User: Which surface does this minibinder cover on its target, GTP cyclohydrolase from a Bacteroidales bacterium?

Target: MFLVLVTYIKPIEDVDAHLANHRAYLDKFYSTGNLICSGPQNPRTGGLLLANFANTNEVWNFIHNDPYYLNQIADYKIVAFNPVKYAKGFEQFVK

Starting binder: MLLKMSQKQIENYLFALGDAAEDGDPEANEILSEALIKLKKKLPKEEFRSIAKKLYEHQGPYF

The two are predicted to dock like this:
């Protein structure tokens, strides 16, 4: 399982200009079952994604085609981890 | 033309596109995305910021 930290490196106006393309890109990966959840950070300095991909290379392939990456809107950090304990109902996302 | 519309007219147009995109219309999302990029380039910074903030609040604060 992967945590993807997205940090905005451009003004919020540039972020918002590309937001709809970014959301549509994420929707494709919700449809595939790769994305578990995502949302803005508080304060809104970026976003956070929780995802299942086969390996770290597949996570980078996903990132490299994100409209935010392609338009230099954000920087990305990846944390790979194994969820060994989780709340009731989360079992469907654990691989 | 979007540039001939009042700010409120632009907002309502974008809200309708956003609602359709959230209902799964890929053409509505493409039109919305192109409109946002065009408005950011063509409008004064503060006017675009106001429109974008209202659209973000209308759709809900999802990433």
């Amino acid at each position: 399982m992967f945590l993807v930290l997205v940090t905005y490196i451009k003004p919020i106006e540039d972020v918002d200009a590309h937001l709809a393309n970014h959301r549509a890109y994420l929707d494709k990966f919700y449809s595939t079952g790769n994305l578990i959840c995502s949302g803005p950070q508080n304060p809104r300095t970026g976003g956070l994604l929780l995802a299942n991909f086969a390996n770290t290379n597949e996570v980078w392939n996903f990132i490299h085609n994100d409209p935010y990456y392609l338009n230099q809107i954000a920087d990305y950090k990846i944390v790979a981890f194994n969820p060994v304990k989780y709340a009731k109902g989360f079992e469907q996302f654990v691989k | 033309m979007l540039l001939k519309m009042s700010q409120k007219q632009i907002e309502n147009y974008l809200f309708a596109l956003g609602d359709a995109a959230e209902d799964g219309d890929p053409e509505a999302n493409e039109i919305l995305s192109e409109a946002l990029i065009k408005l950011k380039k063509k409008l004064p910074k503060e006017e675009f910021r106001s429109i974008a903030k209202k659209l973000y609040e209308h759709q809900g604060p999802y990433f």

Reply: It covers the target's helical stretch from Glu13 to Leu26, acidic at one end, and a pocket against the neighbouring strands. All structures and binding outcomes here are computed estimates, not measurements. Each variant makes swaps in the template, meaning the best binder so far.

User: Would you expect F48V to destabilise the complex?

Reply: Yes, it is likely destabilised. Binder Phe48, on helix 3, rests against target Glu13 and Ala17. Valine may be too short to fill that space, though the variant has no reliable pose to confirm this.

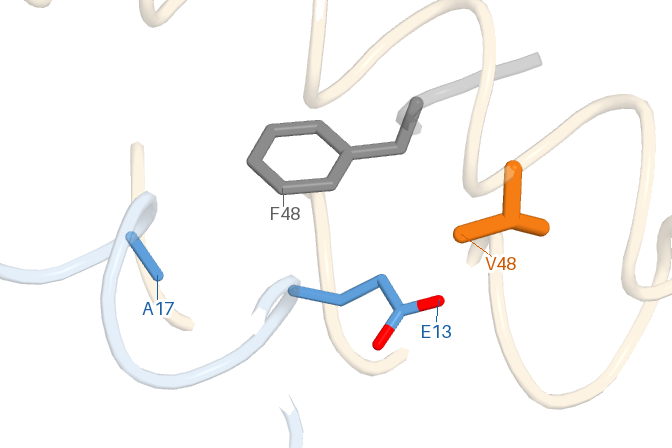
F48V beside target Glu13 and Ala17, with the old side chain gray, the new one orange and target residues blue. The close-ups each come from a single predicted structure, whose polar contacts are dashed; only those that persist from model to model count as bonds in the text.

User: Predict which way E22Y, F48L and Y62N shift affinity.

Reply: Downward; affinity likely drops. In the template, Tyr62 lies against target Arg23, which binder Glu22 grazes. The new contacts are uncertain, but losing two aromatic rings from the interface may cost packing.

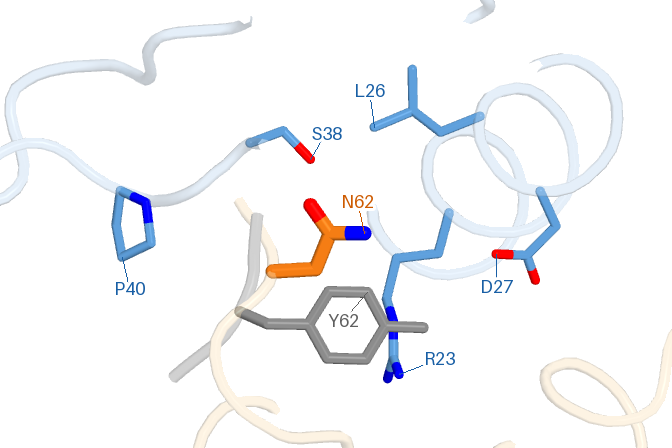
Y62N near target Arg23, Leu26 and Pro40.

User: Suppose someone swaps in L32I, P61L and F63N. Is that an upgrade?

Reply: No, a predicted downgrade, with no dependable pose. Binder Leu32 covers target Ala20, while binder Phe63 fills the pocket lined by target Val6, His22, Leu26 and Leu49. Small, polar asparagine probably suits that largely greasy hollow poorly, although the other swaps may contribute.

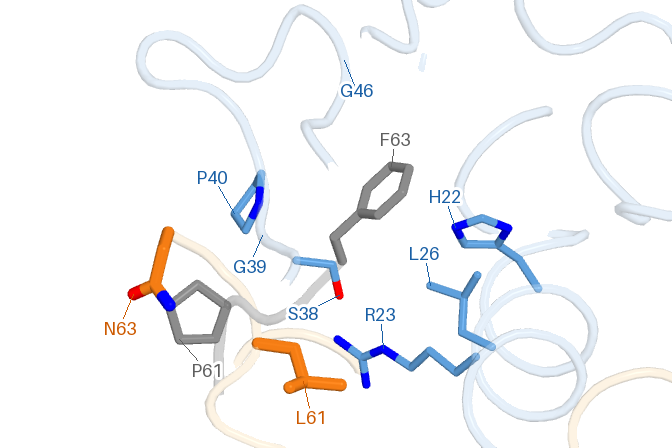
F63N and P61L overlaid on the template's pose, near target His22, Leu26 and Pro40.

User: Would P61A hurt the binder's modelled grip?

Reply: No, it is predicted to improve it, and this becomes the template. The proline only grazes target Pro40, whereas alanine settles against target Arg23. Binder Tyr56 leaves target Arg44 and hydrogen-bonds to the backbone of target Asp16. Removing proline's constraint may let the tail seat better.

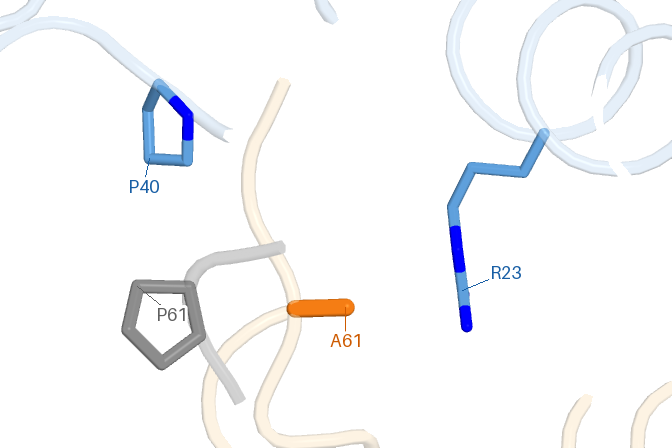
P61A with target Arg23 and Pro40.

User: Is the K40H, Y56M, F63M variant predicted to bind more tightly than the template?

Reply: No, less tightly, by prediction. Binder His40 trades a salt bridge to target Asp14 for a hydrogen bond, and binder Met56 lacks the hydroxyl to bond with target Asp16. Binder Met63 gains a backbone bond to target Tyr68 but loses target Val6, Leu26 and Pro40, suggesting an underfilled pocket.

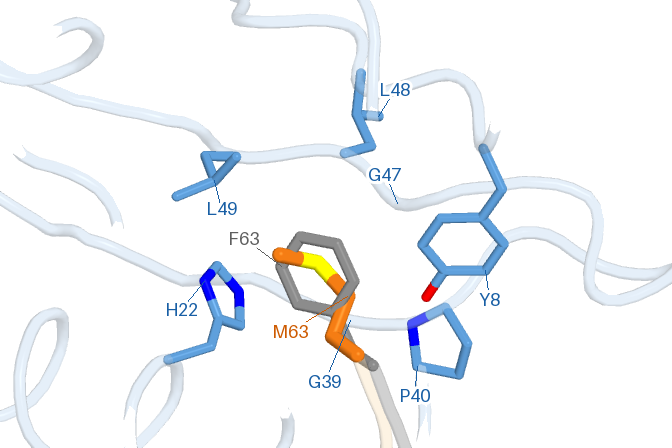
F63M among target His22, Pro40 and Leu49.

User: Would you expect R49K, Q59A and A61Y to destabilise the complex?

Reply: Yes, likely severely. The template's Arg49 forms a salt bridge with target Glu13, and its Gln59 and Ala61 both meet target Arg23. No trustworthy pose emerges, but losing glutamine's hydrogen bond while adding a bulky ring could disturb that region.

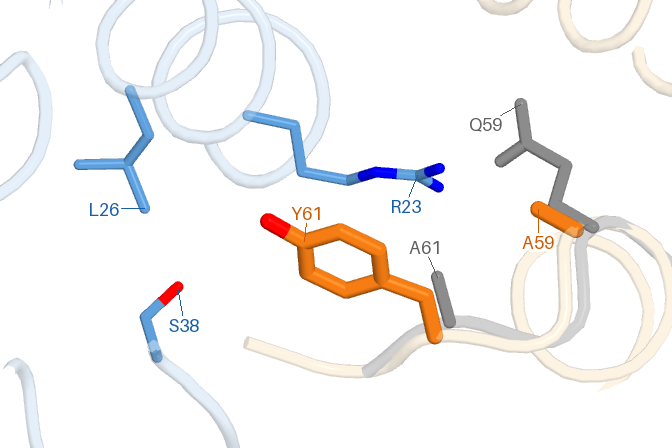
A61Y and Q59A near target Arg23, Leu26 and Ser38.

User: Predict how L36K, K40E and F48M shift affinity.

Reply: Downward; it likely falls steeply. All three original side chains touch target Ala17, and binder Lys40 pairs with target Asp14. The new arrangement is unresolved, but glutamate would face acids, and lysine would put charge into a nonpolar contact.

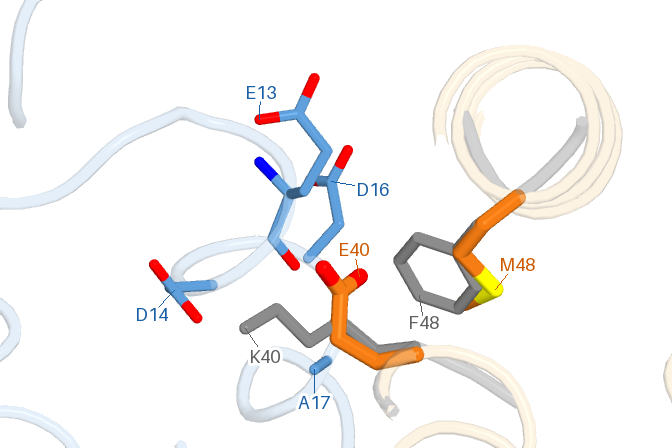
K40E and F48M overlaid on the template's pose, beside target Glu13, Asp14, Asp16 and Ala17.

User: Would swapping in Q59E be an upgrade?

Reply: No, a predicted downgrade. Glutamine hydrogen-bonds to target Arg23, whereas glutamate hardly reaches it despite the complementary charge. Binder Asn29 also loses its bond to target Asn21. Opposite charges alone do not guarantee a salt bridge.

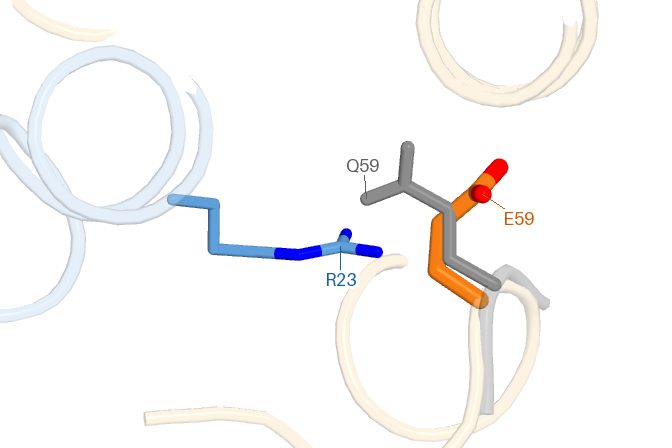
Q59E beside target Arg23.

User: Would F48Y, R49K and F63Y hurt the predicted grip?

Reply: Yes, they are expected to weaken it greatly, leaving no credible pose. The swaps look conservative, but both phenylalanines sit against the target, where added hydroxyls may lack room or partners. Lysine may also pair differently with target Glu13.

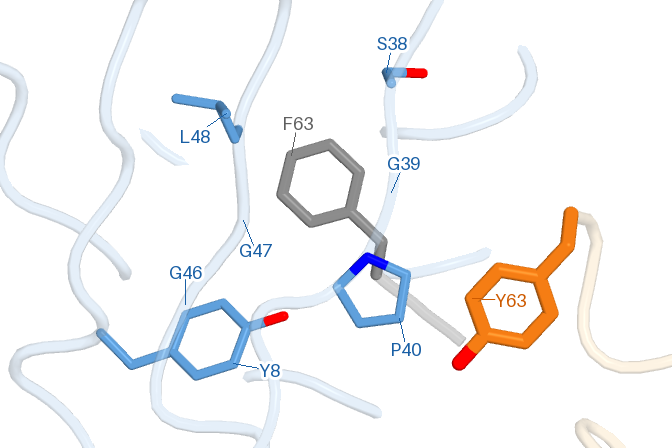
F63Y overlaid on the template's pose, near target Tyr8, Pro40 and Gly47.

User: Is the N29A, L32I, F63Y variant expected to bind more tightly?

Reply: No, it is expected to hold far less tightly. Alanine cannot keep the side-chain bond to target Asn21, isoleucine changes the shape facing target Ala20, and tyrosine again enlarges the pocket residue. Without a reliable pose, each remains a possible cause.

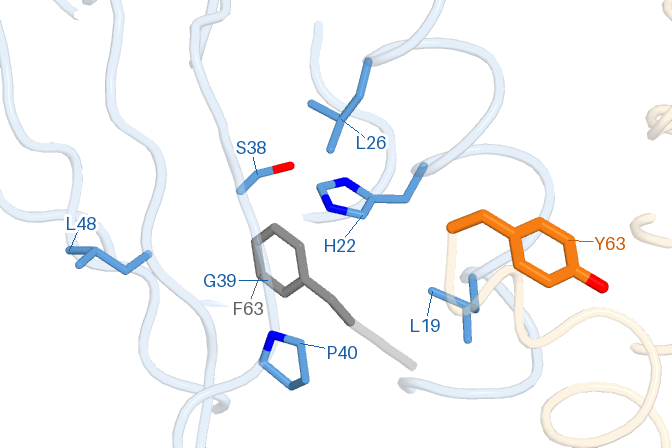
F63Y overlaid on the template's pose, near target Leu19, His22 and Leu26.

User: Would you expect I37E, K45E and R49K to destabilise the complex?

Reply: Yes, likely by a lot. The template's Ile37 touches target His18, while its Lys45 and Arg49 meet target Glu13. The variant cannot be placed confidently; repulsion between its new glutamates and the acidic patch is plausible.

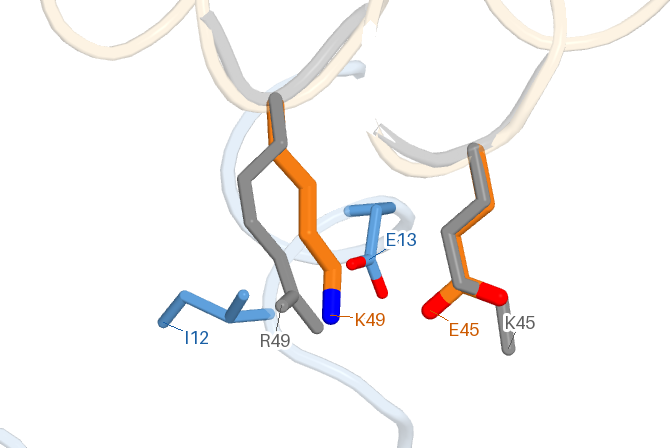
R49K and K45E overlaid on the template's pose, beside target Ile12 and Glu13.

User: Which way do L32Y, K45R and Y62N move computed affinity?

Reply: Sharply downward, in the prediction. The template's Tyr62 lies against target Pro40 and Arg44, and asparagine offers less surface. The added tyrosine might also crowd target Ala20, though the new contacts are unknown.

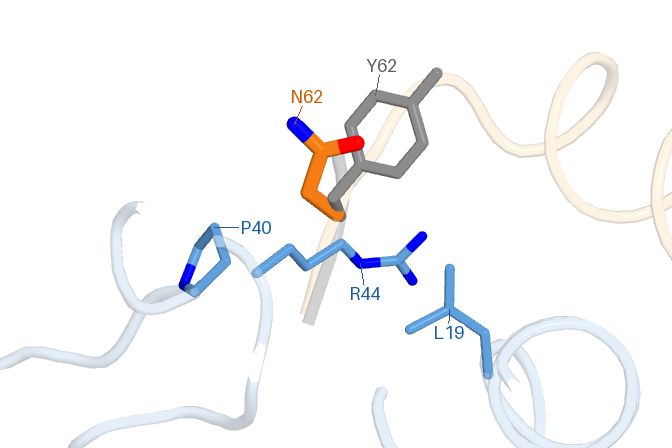
Y62N near target Leu19, Pro40 and Arg44.

User: Suppose someone swaps in N29Q, S33G and K54N. An upgrade?

Reply: Yes, a predicted upgrade, and all three carry forward. Binder Asn29 and Ser33 give up their bonds to target Asn21, but the longer glutamine bonds to the backbone of target Ala20 and touches target Ala24. Glycine only skims the target, and binder position 54 makes no steady contact. Binder Tyr56 shifts from target Asp16 back to Arg44. Glutamine's reach may help, though no swap is isolated.

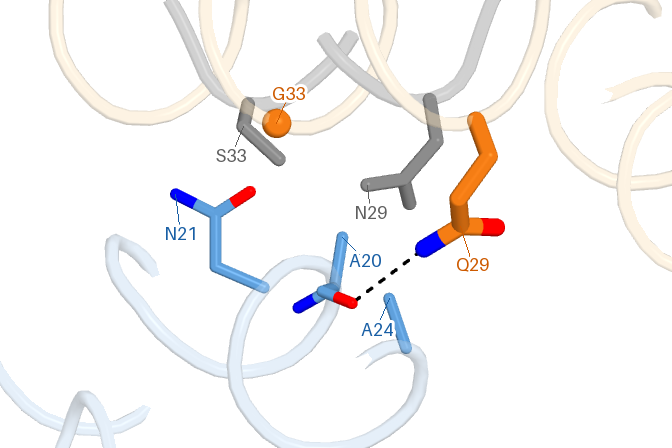
N29Q and S33G with target Ala20, Asn21 and Ala24.

User: Would I31K, K40H and K53Q hurt the modelled grip?

Reply: No, they are expected to improve it, and they join the template. Histidine replaces the salt bridge to target Asp14 with a hydrogen bond while retaining the packing. Binder Lys31 and Gln53 make no lasting contact, and binder Phe48 and Tyr56 regain target Asp16. Since K40H is acceptable here, the methionines may explain its earlier showing.

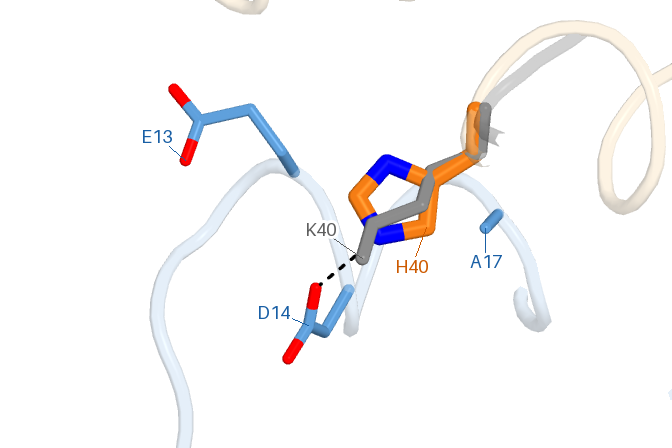
K40H beside target Glu13, Asp14 and Ala17.

User: Is the L2I, E47Q, Q59I variant predicted to bind more tightly?

Reply: Yes, more tightly as modelled, making it the template. None of these positions steadily touches the target before or after, so their contacts do not explain the gain. Elsewhere, binder Glu22 forms a salt bridge with target Arg23, and binder Gln29 moves its hydrogen bond from target Ala20 to Asp27.

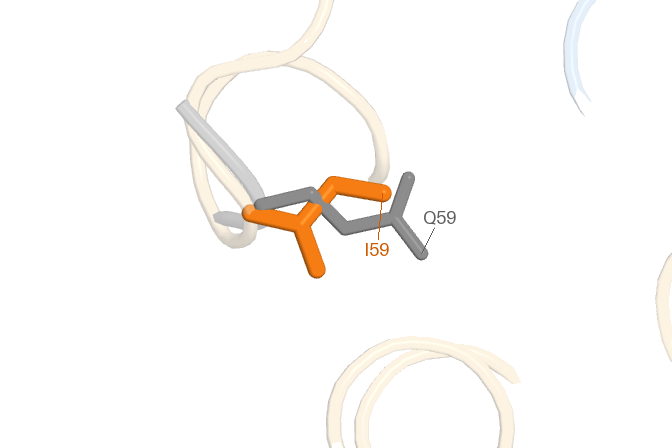
Q59I, with no target residue close enough to draw.

User: Would you expect L32F, Y56F and F63Y to destabilise the complex?

Reply: Yes, likely severely, so the template stays. Binder Phe32 still covers target Ala20, but binder Phe56, lacking the hydroxyl, loses the bonds to the backbone of target Asp16 and Ala20. Binder Tyr63 loses target Val6 and Leu49 and a backbone bond to target Arg23, suggesting a poorer pocket fit.

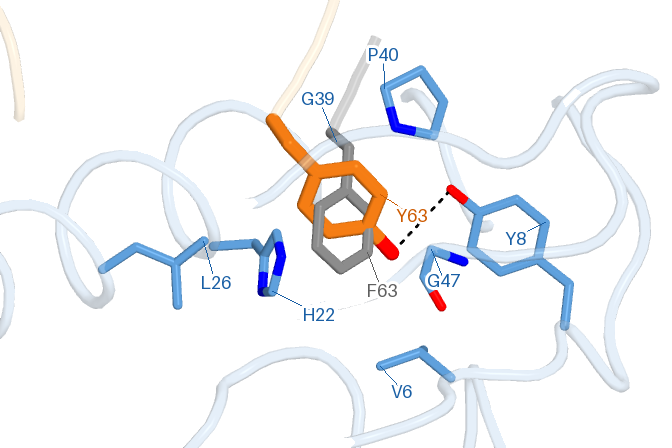
F63Y among target Val6, His22, Leu26 and Pro40.

User: Which design is best overall?

Reply: The one carrying L2I, N29Q, I31K, S33G, K40H, E47Q, K53Q, K54N, Q59I and P61A, predicted to bind far better than the start: MILKMSQKQIENYLFALGDAAEDGDPEAQEKLGEALIKLHKKLPKEQFRSIAQNLYEHIGAYF

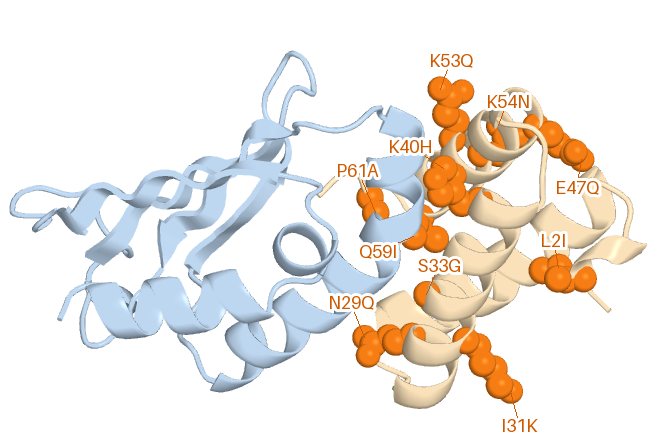
The final complex, with the target pale blue, the binder pale orange and the changed side chains as orange spheres.

User: What does this target want from a binder?

Reply: The predictions favor phenylalanine at binder position 63 in the pocket, phenylalanine at 48 against the helix, and tyrosines at 56 and 62 for packing and hydrogen bonding. Of these, only Phe48 is supported by a single swap.

They also favor binder His40, Lys45 and Arg49 facing target Glu13 and Asp14, with nonpolar binder Leu32, Leu36 and Ile37 along the helix. Around target Arg23 and Asp27, the preferred binder has a small Ala61, an acidic Glu22 and a hydrogen-bonding Gln29.

They argue against shrinking binder Phe48 or putting glutamate at binder position 59. Combined swaps further suggest avoiding acids opposite the acidic patch, and even mild-looking replacements of binder Phe63, Arg49 or Leu32.